# Editing a nanobody against a MaoC-like domain

The surface this nanobody covers is a stretch of beta strands and neighboring loops, where nonpolar side chains lie among charged ones. It belongs to a MaoC-like domain-containing protein from Alphaproteobacteria. All structures and outcomes here are a model's predictions, unverified by experiment.

Target: MQYSKMFFEDFKIGLVLKTESKKITKKEIISFAKNYDPQDFHIDEKKAKNGPFGTLVSSGFMTLGVSFTQFFETGVVKDTSMGAWGIDELRWTYPVYPDDELKSEVKVLEKKLSSKNPNKGTVRTLNTVTNQNNKVVMTWIANFLIKTKN

Starting nanobody: QVQLVESGGGLAKPGGSLRLSCVATGTILGIWSMGWYRQAPGKDRELVAEIFNTGLIIYADSVKGRFTISRDDAKNAVYLQMSDLKSEDTAVYYCNIMAWIREGPLRALQKYWGQGTRVTVSS

Folding the sequences together gives this model.
């Protein structure tokens, strides 16, 4: 990772952070889906062939977890994150297949200091997830709570 | 195939103005966002401005108040009016769009980049 820890003040509007790629394995797809999205086309290759996607595909909820993990692994919110109050405009825009390589771009859209607690503020980010063929597989807007320097 | 063609770059003096244009051609089902990035020698590419199909516009802090982005959906075009130019604005400027295209029975949202247009601000 090429980034240092960032406080609220460090998140400039228009900043774009890029993540490392992650390969999405069949094993991960099935394991996640058995716990959190147990639809046949996420679990069972044979049934998925006759399903709406014609093959096994990842749960969109797994893709969301991967995208957040990729952001977290940049280190920019290490010890400065105070969680998040919501996600806006989540869209799954293209299927995710076994062995896809996903990466995220995190773009700062807006930020607002807490009026009641100056020790934190909201950093609103557009998160764009692309595969190895430059297809966007998901977009989502996060409302992260981030500590101020003081 | 979607292609982006930038124009309008060149040489300007500090305090001057330039207007960049980018036109997208090819089979496009719709454009989700259009924007401008720039890259100075030895530096990473950075966002300058972006305009979304929702009407949201963002500007990098370094250009806010000096640059204005606009789009013309009938022409699949995006423009960047650059005013009060400074030497630190010297860079290659790249048009970027996120556009819906047809891919077999699916549609896909895909990023496209122009080849870049050079802007040089010097006395």

Numbering runs sequentially along each chain, without an antibody scheme. The binder's framework and CDR2 surround target K107, while CDR1 and CDR2 cover target L109 and L126. CDR3 reaches the loops bearing target Y94, K135 and V136. Each step edits the current lead, initially this starting design.

## Step 1: L56R

Binder L56, in CDR2, rests against target L109. Following L56R, predicted binding is enhanced, and this becomes the current lead.

Arginine keeps that contact and adds a salt bridge to target E89, while binder W32 gains target T139. A long stem with a charged tip probably suits this partly nonpolar, partly acidic spot, despite the like charge of target R124 nearby.

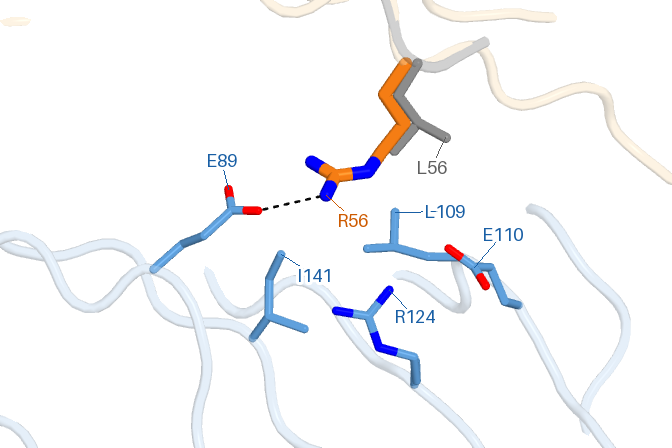
L56R near target E89, L109 and R124, with the old side chain gray, the new one orange and target residues blue. Here and below, any dashes link polar atoms that lie close in one sampled model; the text goes by what most predictions agree on, which may be fewer bonds.

## Step 2: A108M

In CDR3, binder A108 nestles against target Y94 and K135. Modelled binding after A108M is far worse than that of the current lead.

The model cannot place the variant reliably. Methionine may need more room than this site offers.

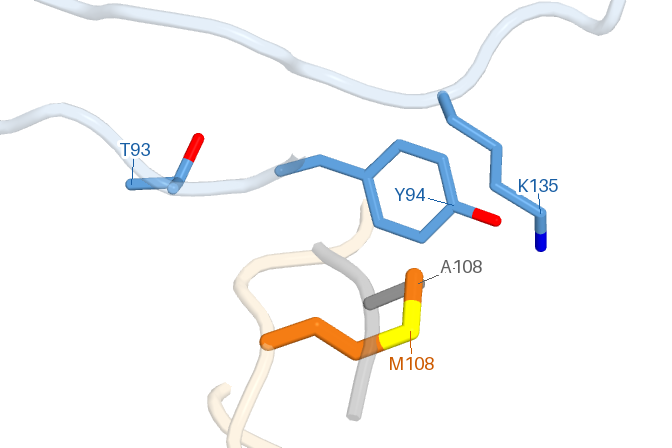
A108M beside target T93, Y94 and K135.

## Step 3: Q110T

Binder Q110, also in CDR3, hydrogen-bonds to target K135 and the backbone of N134. The computed effect of Q110T is about neutral, so the lead stays.

Threonine only grazes those residues, and binder W32 and R56 lose their contacts with target T139 and L109, respectively. The glutamine's hydrogen bonds appear dispensable, perhaps because water serves these polar groups equally well.

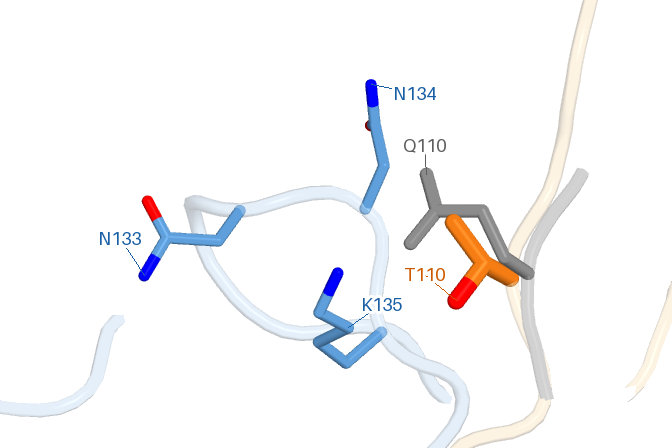
Q110T with target N133, N134 and K135.

## Step 4: F52Y

Binder F52, in CDR2, lies on target L126. The F52Y change decreases predicted affinity and is dropped.

Tyrosine still meets L126, but binder L47 loses contact with target K107. The added hydroxyl may sit awkwardly on this nonpolar patch.

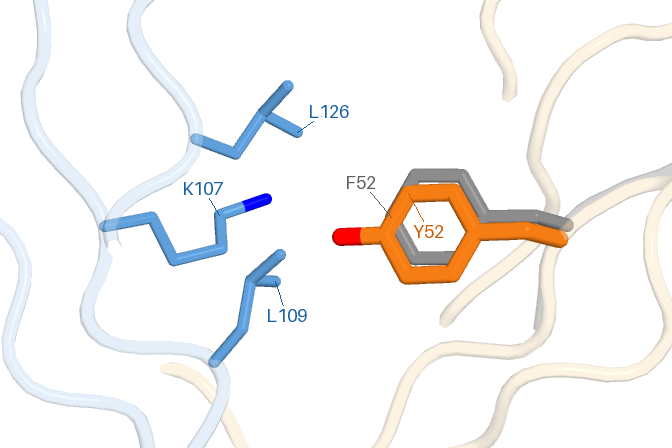
F52Y among target K107, L109 and L126.

## Step 5: W32M

Binder W32, in CDR1, covers target L126 and T139. For W32M, the model predicts essentially unaltered binding, and tryptophan stays.

Methionine merely brushes T139. Meanwhile, binder R56 gains a salt bridge to target E110, and binder Q110 settles against target K135. Either these compensate or the large ring is not essential.

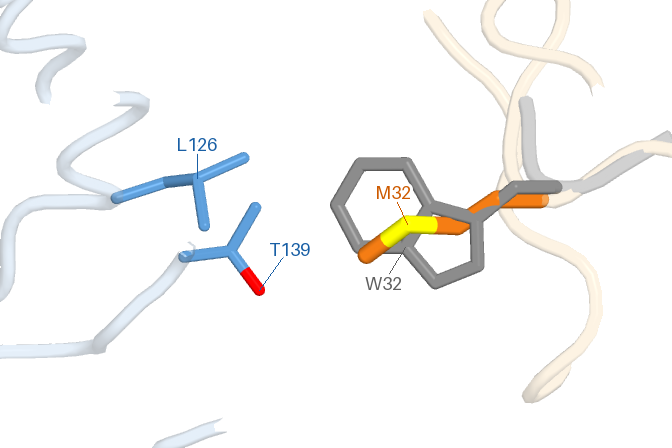
W32M next to target L126 and T139.

## Step 6: W32D

The same binder tryptophan, over target L126 and T139, now becomes aspartate. Following W32D, predicted binding is sharply reduced, and the lead is unchanged.

No dependable pose emerges. Since methionine is tolerated, the likely problem is placing a charge against the target's leucine, where it would have to shed water.

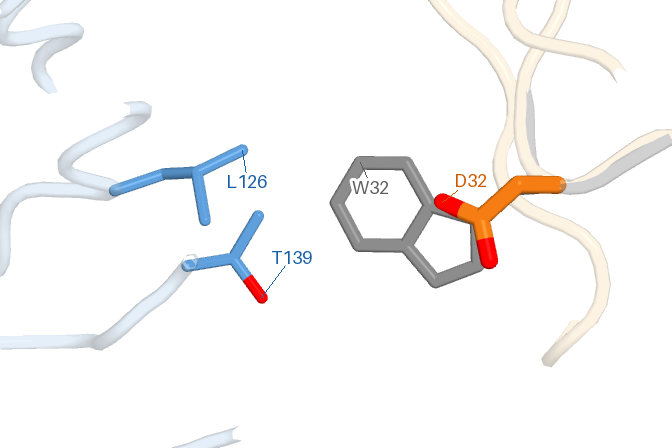
W32D laid onto the earlier design's pose, by target L126 and T139.

## Step 7: E103D

In CDR3, binder E103 hydrogen-bonds to target Y94, and both leans on and forms a salt bridge with target K135. Expected binding after E103D is better than that of the current lead, which it replaces.

Aspartate keeps the hydrogen bond and salt bridge, and binder Q110 now rests on K135. The shorter acid may make these bonds while giving up less flexibility.

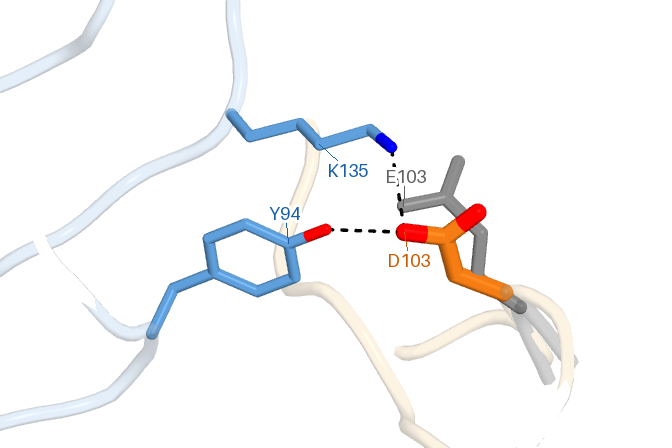
E103D with target Y94 and K135.

## Step 8: A99V, I101V and L106M

All three edits fall in CDR3. Binder A99 and I101 have no lasting target contact, while L106 touches target Y94 and P95. The combined effect is computed to be favorable, and all three carry forward.

Neither valine engages the target steadily, and M106 keeps only Y94. Elsewhere, binder M98 gains target T128, and binder K111 makes a backbone hydrogen bond with target N134. The loop may be better seated, though no single edit can take the credit.

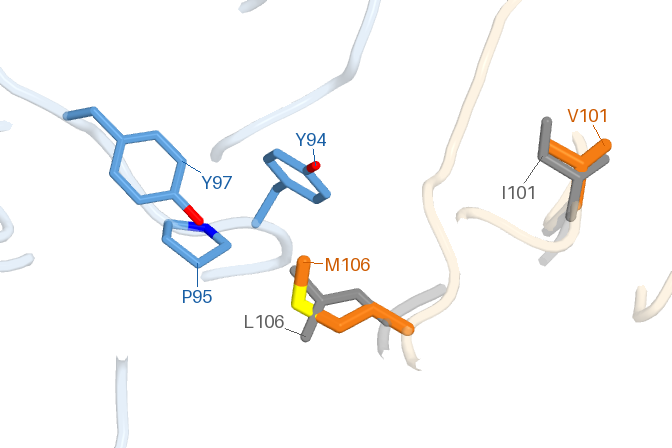
L106M and I101V near target Y94, P95 and Y97.

## Step 9: D103P, L109I and Q110L

In CDR3, D103 bonds to target Y94 and K135, and Q110 leans on K135. The binder's own L109 lies against target V136, their backbones hydrogen-bonded. Together, these changes greatly decrease predicted affinity and are discarded.

The pose becomes uncertain. Proline cannot make the acid's bonds, and isoleucine's branching might disturb the backbone pairing, but their effects cannot be separated.

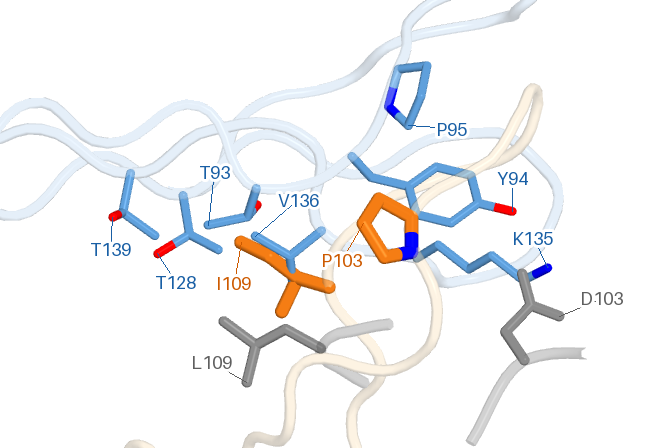
L109I and D103P laid onto the earlier design's pose, near target Y94, K135 and V136.

## Step 10: R56W, W100S and D103E

Binder R56 now touches target L109 and lies near R124, without its earlier salt bridge. In CDR3, W100 rests on target T93, and D103 bonds to Y94 and K135. The model predicts severely impaired binding for this trio, so the lead stands.

W56 meets target L109 and E110, and E103 keeps the acid's bonds. S100 has no steady contact, and binder M98 loses target T128. Reduced CDR3 packing is a plausible cause, although the other edits may contribute.

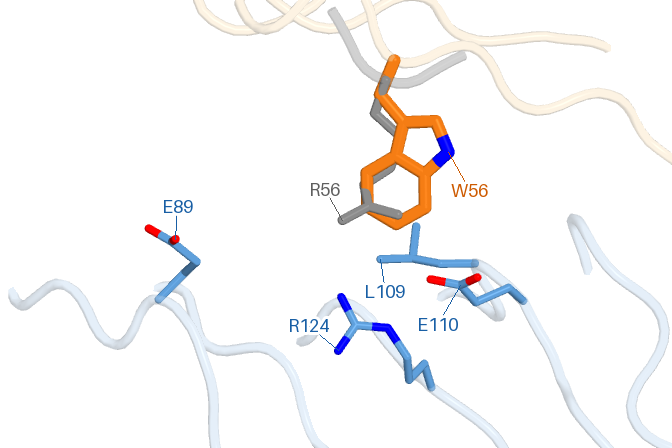
R56W among target E89, L109, E110 and R124.

## Step 11: R107I

Binder R107, in CDR3, only skims target Y94. Following R107I, computed binding is much reduced, and arginine is retained.

Isoleucine skims Y94 too, so direct contact explains little. However, binder D103 loses its salt bridge to target K135, while binder Q110 gains hydrogen bonds to the backbones of target N133 and N134. Arginine may help hold the loop in shape.

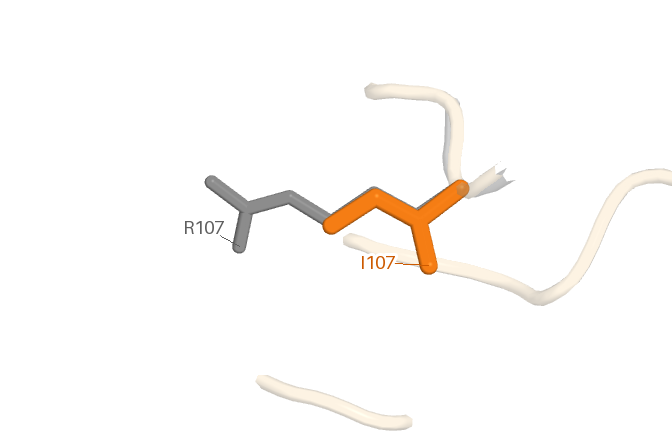
R107I, with no target residue close enough to be drawn.

## Step 12: A108P

Binder A108 still sits against target Y94 and K135. Predicted binding after A108P is far worse than that of the current lead, which remains.

Proline keeps both contacts, and binder Q110 gains hydrogen bonds. Yet binder D103 loses its hydrogen bond to target Y94, W100 leaves target T93, and R56 leaves target L109. Alongside the methionine result, this suggests little tolerance for extra bulk or backbone constraint.

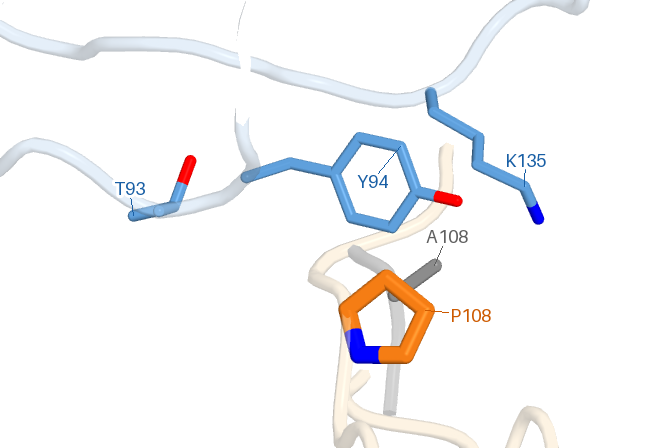
A108P beside target T93, Y94 and K135.

## Step 13: F52W

In the current lead, binder F52 spans target L109 and L126. The modelled effect of F52W is unfavorable, and phenylalanine stays.

Tryptophan additionally reaches target I141, and the framework gains contacts. But binder W32, R56 and I58 lose target T139, L109 and K107, respectively. As with tyrosine, a larger side chain seems to unsettle its neighbors.

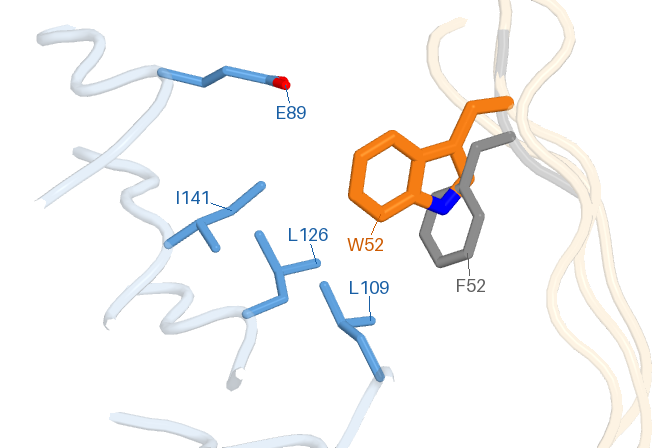
F52W among target L109, L126 and I141.

## Step 14: M98Y, M106R and A108L

Within CDR3, M98 contacts target T128 and V136, M106 meets Y94, and A108 touches Y94 and K135. These changes together greatly decrease expected affinity and are not kept.

The model finds no convincing placement. Leucine at 108 could crowd the site as methionine seems to, though the other edits may also hurt.

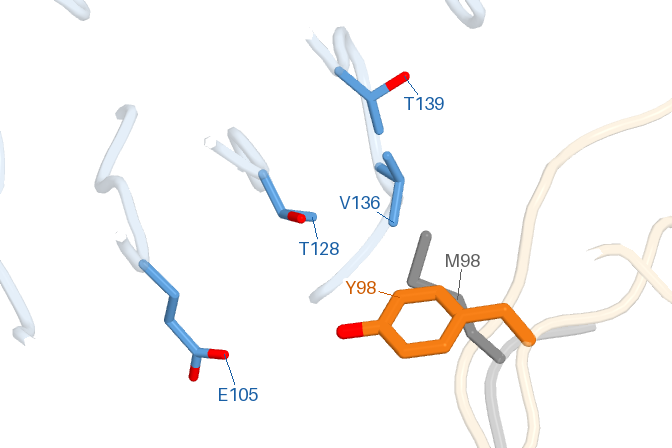
M98Y near target T128, V136 and T139.

## Step 15: E50Q, F52L and R56Q

In CDR2, E50 forms a salt bridge with target K107, F52 covers target L109 and L126, and R56 touches that same L109. For this set, the model predicts heavily impaired binding, leaving the lead in place.

Q50 still contacts and hydrogen-bonds to K107, but without the charge pairing. L52 loses target L126, and Q56 hardly reaches target L109 and E110. Any of these losses could contribute.

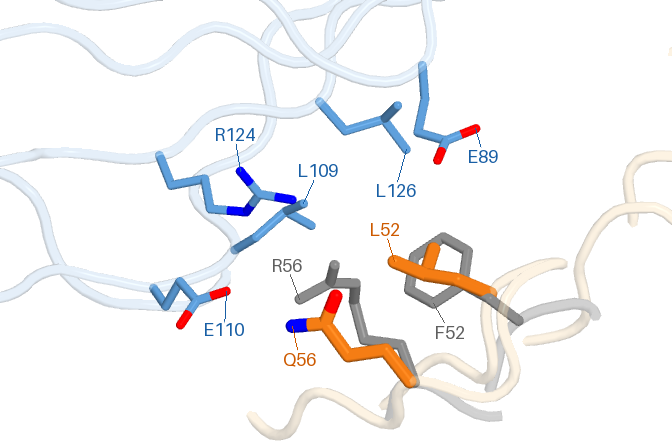
R56Q and F52L near target L109, E110 and L126.

## Step 16: Y59N

Binder Y59, in CDR2, makes only glancing contact with target I13. Following Y59N, predicted binding is about the same, so the edit is not adopted.

Asparagine is equally peripheral. Binder D61 gains hydrogen bonds to the backbone of target I13, while binder K111 loses its bond to target N134. This side chain probably matters little to the interface.

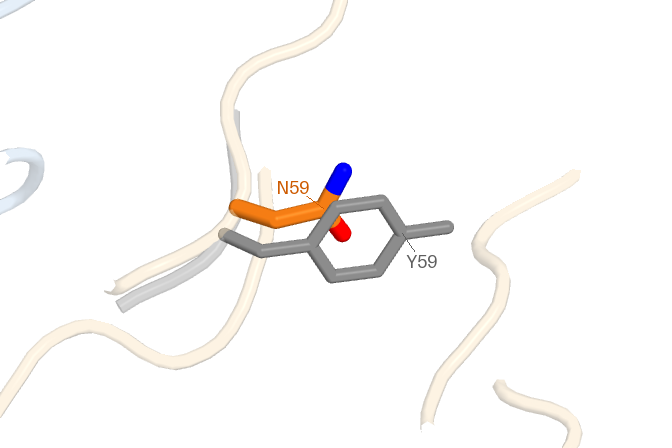
Y59N, with no target residue near enough to be drawn.

## Step 17: E50D, Y59D and L109I

Binder E50 pairs with target K107, Y59 grazes target I13, and binder L109 lies along target V136. Computed binding after these edits is far worse than that of the current lead, and they are dropped.

No reliable pose is found. Aspartate at 50 may fall short of K107. L109I also appears in step 9, which makes it suspect, but it is never tested alone.

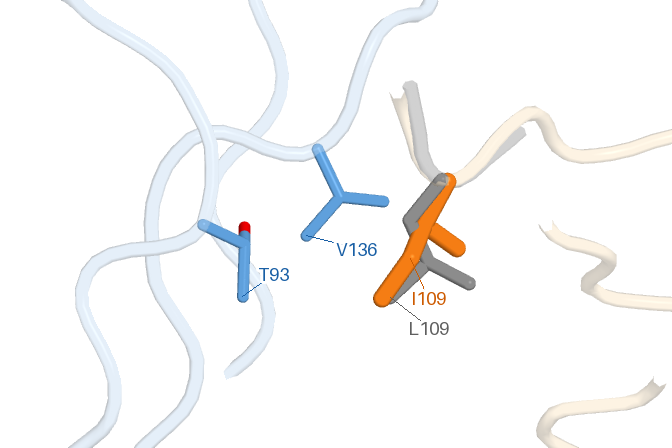
L109I next to target T93 and V136.

## What this target wants

The best design comes from step 8 and carries L56R, A99V, I101V, E103D and L106M. It has a confidently modelled interface and is predicted to bind far better than the start.

Final nanobody: QVQLVESGGGLAKPGGSLRLSCVATGTILGIWSMGWYRQAPGKDRELVAEIFNTGRIIYADSVKGRFTISRDDAKNAVYLQMSDLKSEDTAVYYCNIMVWVRDGPMRALQKYWGQGTRVTVSS

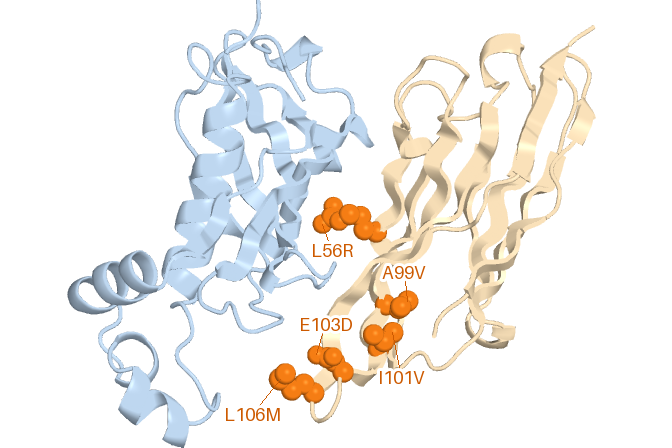
The final complex, with the target pale blue, the binder pale orange and side chains that differ from the start as orange spheres.

On the strands, the predictions favor phenylalanine at binder 52 over target L109 and L126, arginine rather than leucine at 56, and a nonpolar residue at 32. Binder Y37, E50 and I58 hold target K107, and K111 pairs with target E105, though none is tested alone.

At the loops, they favor a short acid at binder 103 for target Y94 and K135, alanine at 108 and arginine at 107. Binder M98, W100, M106 and L109 supply nonpolar contacts, with individual contributions unresolved. Positions 59 and 110 look more forgiving.

The predictions argue against aspartate at 32, larger aromatics at 52, isoleucine at 107, and bulk or proline at 108.